Student: What chemical problem does this site on the acyl dehydratase pose?

Tutor: It is mostly loops, mixing greasy side chains with charged ones and exposed backbone. A binder must cover the greasy parts while replacing the hydrogen bonds that water gives the rest. Nothing here is measured: every structure and effect on binding is a model's prediction.

Student: The target sequence is: MSIRYLDAIEDGESGVTGTFEVTEADVVGFAGQYDPQPFHLDDAAARDTLFGRLAASGWHTTAIANRLLVNDWLHDAAVAGAEGFDNLRWRRPVYPGDVLRCRYAVTGRRASPDPRFGVLSVAVEVLNQDDDTVMSLEWLPWIARAGDASV

The starting minibinder is: MTLEQLQEAFAEATKELEDVQLFVEFLKRRFPGYSEEELVEALKRKAKNVSFRREGGKVYLSVAY

Folding the sequences together gives this model.
């Protein structure tokens, strides 16, 4: 497979990734390292929340979204990282047993500070098994231009 | 009004609403015998992961994820 450089990725390019099943072991493991709130570690503690049961950290959902986009969309692109993201919103709880996928669309592009790269604007929605949006953001990956990779 | 009733209503709202921030409006329809102030106070007292803001005459729910 040849690497796709910036000009091979069109504005309006869109799609849906494969799925990721959230497990209880993953929820507790991630939270233990990165977001050790009682309601992400312990189902009994989570019963005192509006959710009523153990739920994944919003940061965990964000990491899953990145994995899905990398593995199922930009695996063949000359990605140099990302500038970050804008307008991240966690919109619904994510529970053990939920099945997540990403819907994405390239909404624009601009120059990066380094002329070897451009920055895409990518609208991302994370959907659960019921097609409800659990998270949304605008992702800003840096993609290499052709010719720069030939050096 | 119990936490279990609020949790059950929230699960329903996540299936029905486009925006769960409008959960208090959903509760007003689901439990018409409660005032908005009573519903907000019940949520504040009973649920550990919620806060509220008022905007344009509506109460919006924020949930900690």
């Amino acid at each position: 497979m040849s690497i796709r450089y910036l000009d091979a990725i069109e504005d309006g390019e869109s799609g849906v990734t494969g799925t990721f099943e959230v497990t209880e072991a993953d929820v507790v493991g991630f939270a233990g390292q990165y977001d050790p709130q009682p309601f992400h570690l312990d189902d009994a503690a989570a019963r005192d929340t509006l959710f009523g049961r153990l739920a994944a950290s919003g940061w965990h959902t964000t990491a899953i979204a990145n994995r899905l986009l990398v593995n199922d969309w930009l695996h063949d692109a000359a990605v140099a990282g990302a500038e970050g993201f804008d307008n991240l919103r966690w919109r619904r709880p994510v529970y053990p047993g939920d099945v997540l996928r990403c819907r994405y669309a390239v909404t624009g592009r601009r120059a990066s500070p380094d002329p070897r790269f451009g920055v895409l604007s990518v609208a991302v929605e994370v959907l659960n098994q019921d097609d409800d949006t659990v998270m949304s953001l605008e992702w800003l990956p840096w993609i290499a231009r052709a010719g720069d990779a030939s050096v | 009004m119990t936490l279990e009733q609020l949790q059950e209503a929230f699960a329903e709202a996540t299936k029905e609403l486009e925006d769960v921030q409008l959960f208090v409006e959903f509760l007003k329809r689901r439990f018409p015998g409660y005032s908005e102030e009573e519903l907000v106070e019940a949520l504040k007292r009973k649920a550990k992961n919620v806060s509220f803001r008022r905007e344009g005459g509506k109460v919006y729910l924020s949930v900690a994820y």

With L3N, Q7W and Y65I, does it bind more tightly or more loosely?

Tutor: Far more loosely, by prediction. In the starting design, binder Leu3 touches target Asp48, Gln7 hydrogen-bonds to the backbone of target Arg47 and Thr49, and Tyr65 nestles among target Phe51, Trp90, Arg91, Arg92 and Pro93. The variant has no reliable placement, and no single mutation can be blamed.

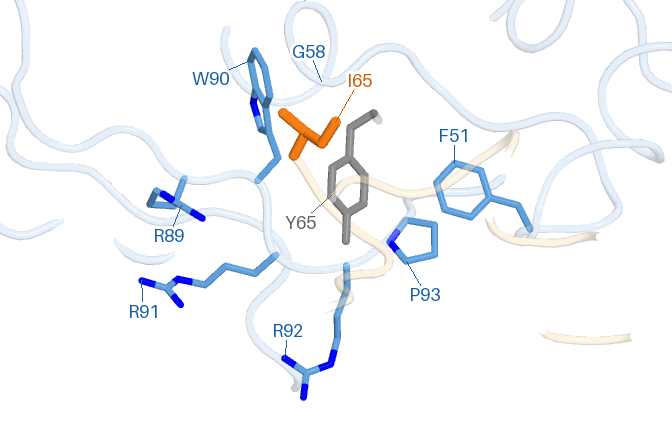
Y65I overlaid on the earlier pose near target Phe51, Trp90 and Pro93, with the old side chain gray, the new one orange and target residues blue. Here and below, any dashes link polar atoms that lie close in one sampled model; the discussion ignores those that don't recur across predictions.

Student: Would T14L with K48S disrupt binding?

Tutor: No, predicted binding improves, making this the best design so far. Binder Leu14, in the first helix, keeps its backbone bond to target Arg92 and adds greasy contact with Pro93. Binder Ser48 keeps the backbone pairing with target Asp48 and adds a hydrogen bond to that backbone. Either could be responsible.

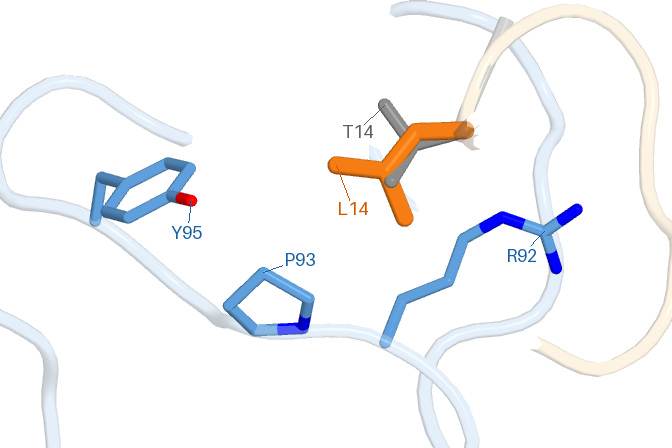
T14L beside target Arg92, Pro93 and Tyr95.

Student: After V63P, does it bind more or less avidly?

Tutor: More avidly, the model suggests, so we keep it. Proline, in the binder's second strand, meets target Phe51 as valine did, and binder Leu61 now reaches target Leu50. The ring may steady the strand's end.

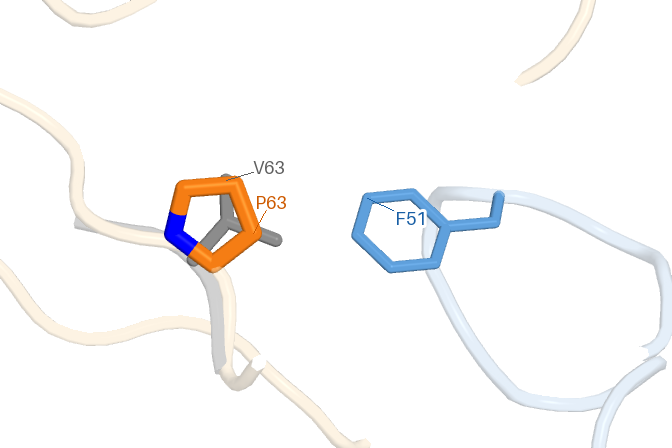
V63P beside target Phe51.

Student: True or false: A64S would favor binding.

Tutor: False; predicted binding is about the same. Binder Ala64 grazes target Phe39 and Phe51, and serine rests more fully against Phe39, without evident benefit. Alanine stays.

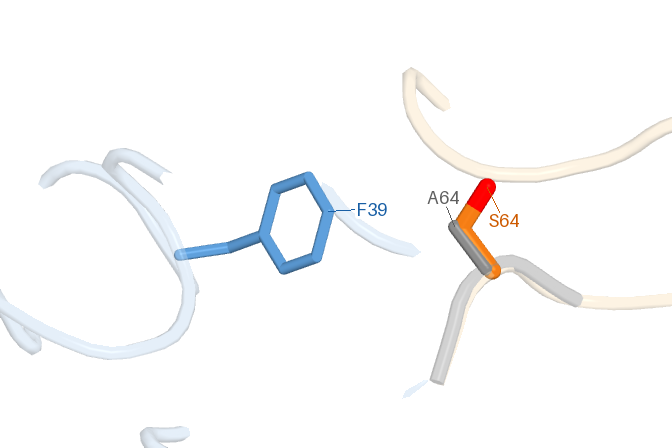
A64S beside target Phe39.

Student: With V20I and K46G, does binding drop?

Tutor: Yes, steeply in the prediction, which finds no dependable arrangement. Binder Val20 only brushes target Arg91 and Arg92, and Lys46 only brushes Asp48, so these contacts explain little.

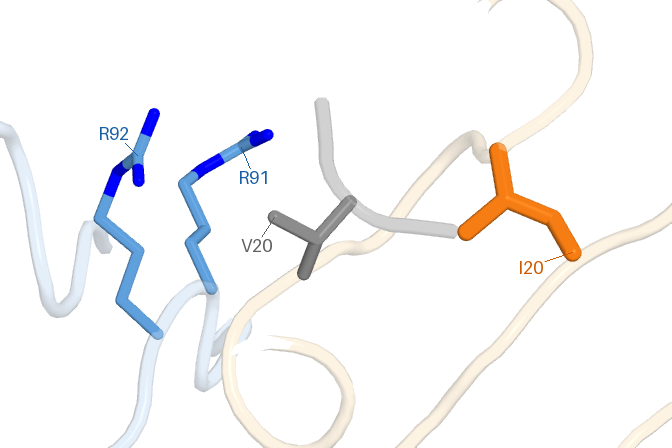
V20I overlaid on the earlier pose near target Arg91 and Arg92.

Student: Is the variant with F23L and Y65I tighter or looser than the best design so far?

Tutor: Much looser, as modelled, with its position uncertain. Binder Phe23, in the second helix, leans against target Leu50, while Tyr65 hydrogen-bonds to His40, Gly58, Arg91 and Arg92. Both mutations remove an aromatic ring, plausibly leaving gaps.

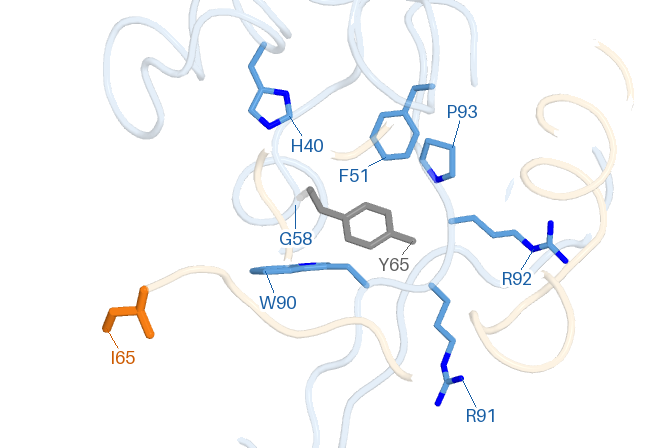
Y65I overlaid on the earlier pose near target His40, Phe51 and Trp90.

Student: Would S48P with P63V disrupt binding?

Tutor: Yes, severe disruption is predicted. Binder Pro48 loses serine's hydrogen bonds to target Asp48, plausibly because proline has neither a backbone NH nor a hydroxyl. Val63 still meets target Phe51, but undoes an earlier gain, and binder Leu61 leaves target Leu50.

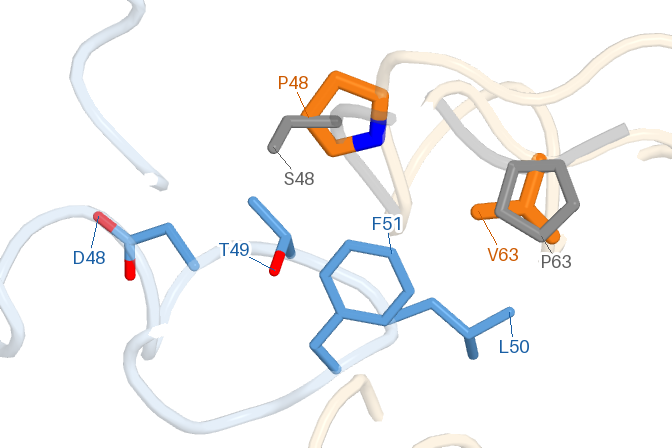
S48P and P63V beside target Asp48, Thr49, Leu50 and Phe51.

Student: After K46G alone, is binding more or less avid?

Tutor: Far less avid, the model suggests, and it cannot place the binder reliably. Lys46 hardly reaches target Asp48, so flexible glycine may instead unsettle the binder's third helix. This mutation could account for the earlier loss alongside V20I.

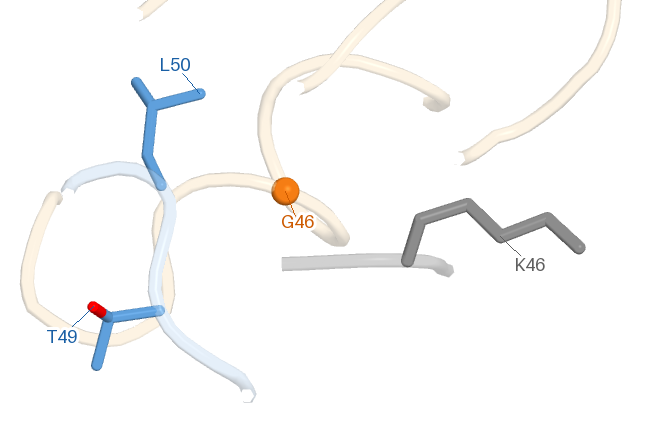
K46G overlaid on the earlier pose near target Thr49 and Leu50.

Student: True or false: L61F would favor binding.

Tutor: False; predicted binding suffers badly. Phenylalanine on the binder's second strand still touches target Leu50, but binder Gln7 loses contact with Gly52. The larger ring may push its neighbors out of place.

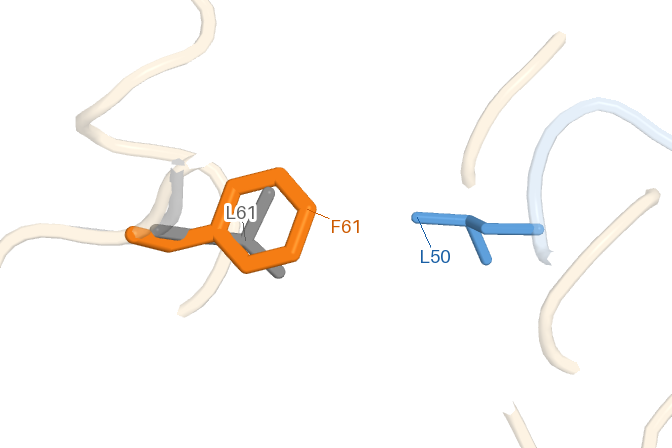
L61F beside target Leu50.

Student: Does binding drop with Q7Y, V20D and Y65S?

Tutor: Yes, sharply in the model, with no trustworthy complex. The binder gives up Gln7's amide, which bonds to the target backbone, and Tyr65's ring, while gaining a charge near target Arg91. Their effects cannot be separated.

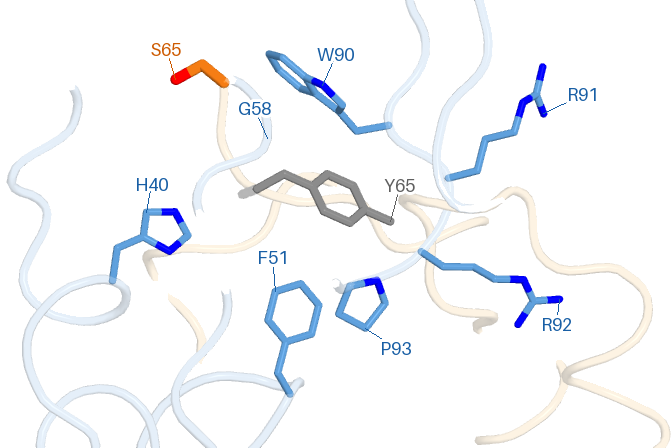
Y65S overlaid on the earlier pose near target Phe51, Trp90 and Pro93.

Student: Do A47K, A64S and Y65T make a tighter or a looser binder?

Tutor: A far looser one is predicted, with no clear placement. A64S was harmless alone, so suspicion falls on lysine replacing the small binder Ala47 against target Leu50, and on threonine replacing Tyr65's ring.

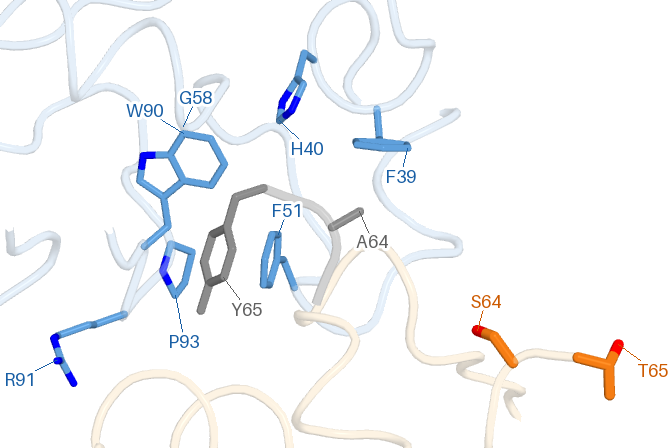
Y65T and A64S overlaid on the earlier pose near target Phe39, Phe51 and Trp90.

Student: Would L14N with Y65F disrupt binding?

Tutor: Yes, predicted binding weakens. Binder Asn14 adds a hydrogen bond to target Arg92 but loses Pro93. Phe65 still lies against target Phe51, Trp90, Arg92 and Pro93, but tyrosine's hydrogen bonds are gone. Either loss may matter, and a new salt bridge from binder Asp19 to target Arg91 does not compensate.

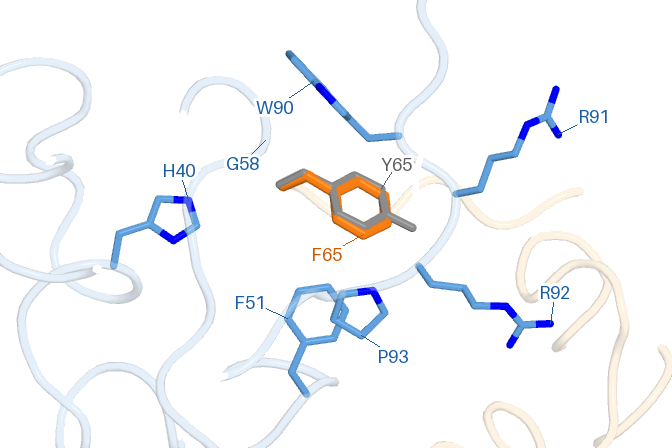
Y65F beside target His40, Phe51, Trp90 and Pro93.

Student: After A47E, is binding more or less avid?

Tutor: Much less avid, by prediction, and the binder's position becomes uncertain. Its Ala47 sits against target Leu50, where a long, charged side chain probably lacks both room and water. That could apply to the earlier lysine too.

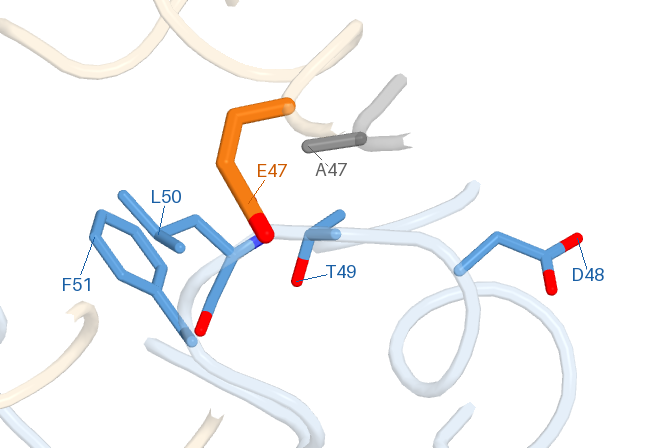
A47E overlaid on the earlier pose near target Asp48, Thr49, Leu50 and Phe51.

Student: True or false: F23L with L43M would favor binding.

Tutor: False; the model strongly disfavors it and settles on no arrangement. Binder Phe23 contacts target Leu50, and Leu43 skims it. Changing both may spoil the greasy pocket around that leucine.

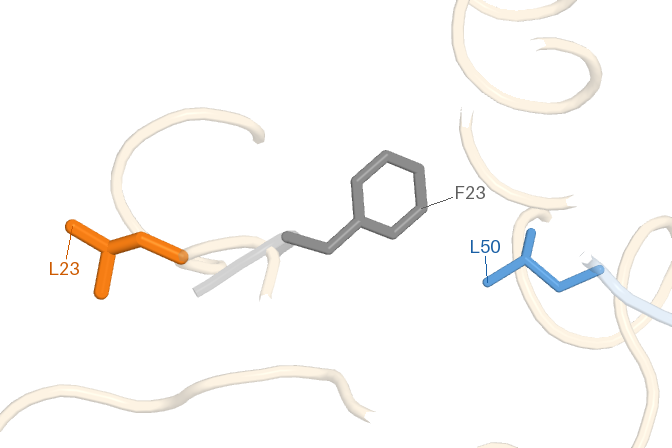
F23L overlaid on the earlier pose near target Leu50.

Student: With Q7W, S48N and Y65W, does binding drop?

Tutor: Yes, a large drop is predicted, without a credible placement. Binder Gln7, Ser48 and Tyr65 all hydrogen-bond to the target backbone. Each replacement is bulkier and may not fit, though none is tested alone.

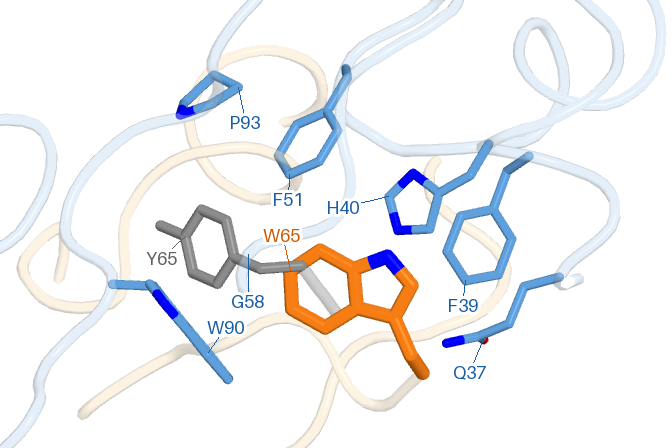
Y65W overlaid on the earlier pose near target Phe39, His40, Phe51 and Trp90.

Student: Is the variant with L3R and L14F tighter or looser?

Tutor: Far looser, as computed, with an unresolved position. Arginine at binder position 3 might seem suited to target Asp48, but any benefit is invisible here. Phenylalanine may crowd target Arg92 and Pro93, where Leu14 fits. Either mutation could be the cause.

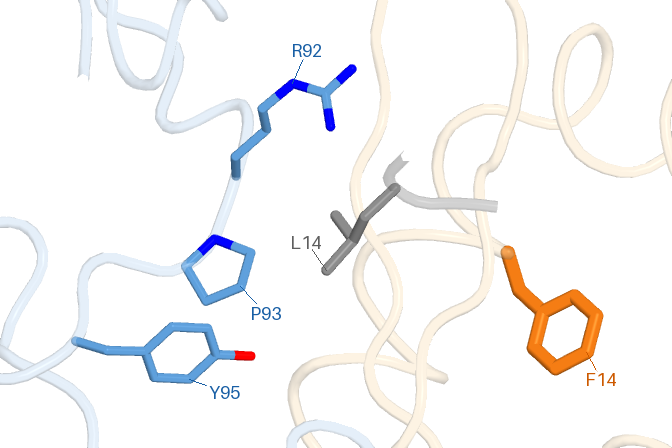
L14F overlaid on the earlier pose near target Arg92, Pro93 and Tyr95.

Student: Would Q21E, L22D and A64S disrupt binding?

Tutor: No, they enhance predicted binding, and this becomes the best design so far. Binder Ser64 meets target Phe39 but was neutral alone. Positions 21 and 22 make no lasting target contact before or after. Nearby, though, binder Asp19 gains a salt bridge to target Arg91 and Val20 pairs with its backbone, while Tyr65 stops resting against it. The new acids may reshape their loop or attract the target's arginines.

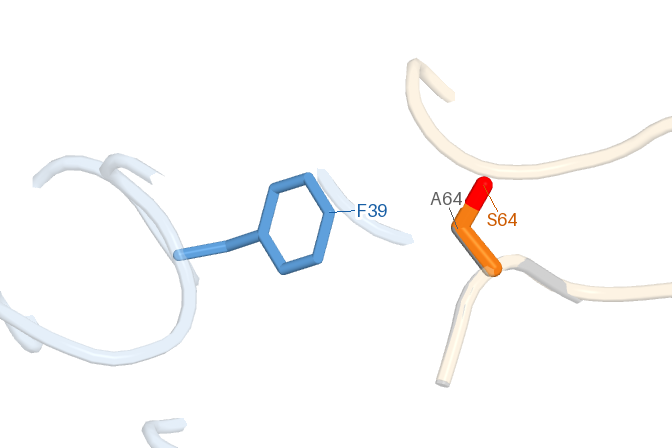
A64S beside target Phe39.

Student: After N49K and L61I, is binding more or less avid?

Tutor: Far less avid, the model suggests. Binder Asn49 touches target Thr49 and hydrogen-bonds to Leu50's backbone; lysine loses both and meets Phe39 instead. Binder Ile61 scarcely reaches Leu50, and Leu43 lets go of it. Binder Gln7 and Val20 also lose contacts, suggesting a wider shift.

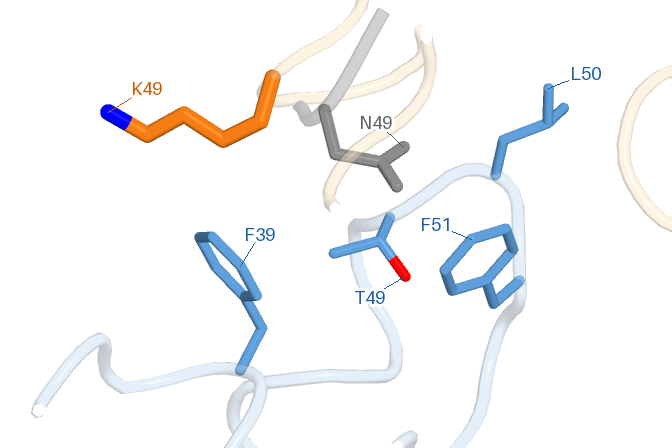
N49K beside target Phe39, Thr49, Leu50 and Phe51.

Student: Which design comes out best overall?

Tutor: The one carrying T14L, Q21E, L22D, K48S, V63P and A64S. It is predicted to bind far better than the start, with a confidently modelled interface.

Its sequence is: MTLEQLQEAFAEALKELEDVEDFVEFLKRRFPGYSEEELVEALKRKASNVSFRREGGKVYLSPSY

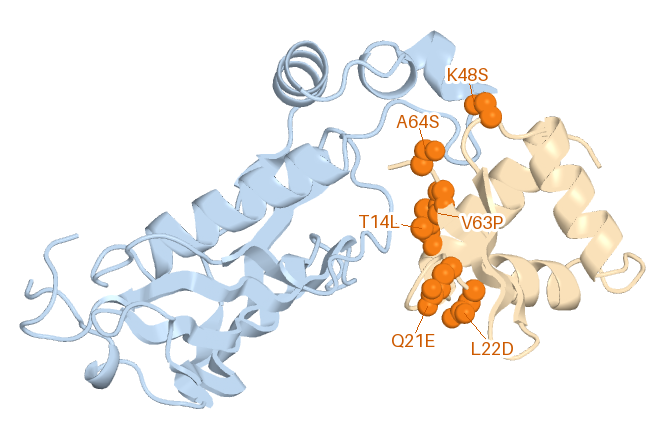
The final complex, with the target pale blue, the binder pale orange and side chains that differ from the start as orange spheres.

Student: So what does this target want from a binder?

Tutor: The predictions favor a snug, nonpolar pocket for target Leu50, built from binder Phe10, Phe23, Leu43, Ala47, Val50 and Leu61, with Pro63 against target Phe51. Around it, they favor compact polar side chains that bond to the target backbone: Gln7, Ser48 and Asn49. They also favor binder Leu14 beside target Pro93, an acidic loop near target Arg91, and binder Tyr65, with its ring and hydroxyl, among target Phe51, Trp90, Arg92 and Pro93.

They disfavor glycine at binder position 46, charge at 47 and phenylalanine at 61. Proline at 48 and replacements for Gln7, Phe23 or Tyr65 also look risky, although those appear only alongside other mutations.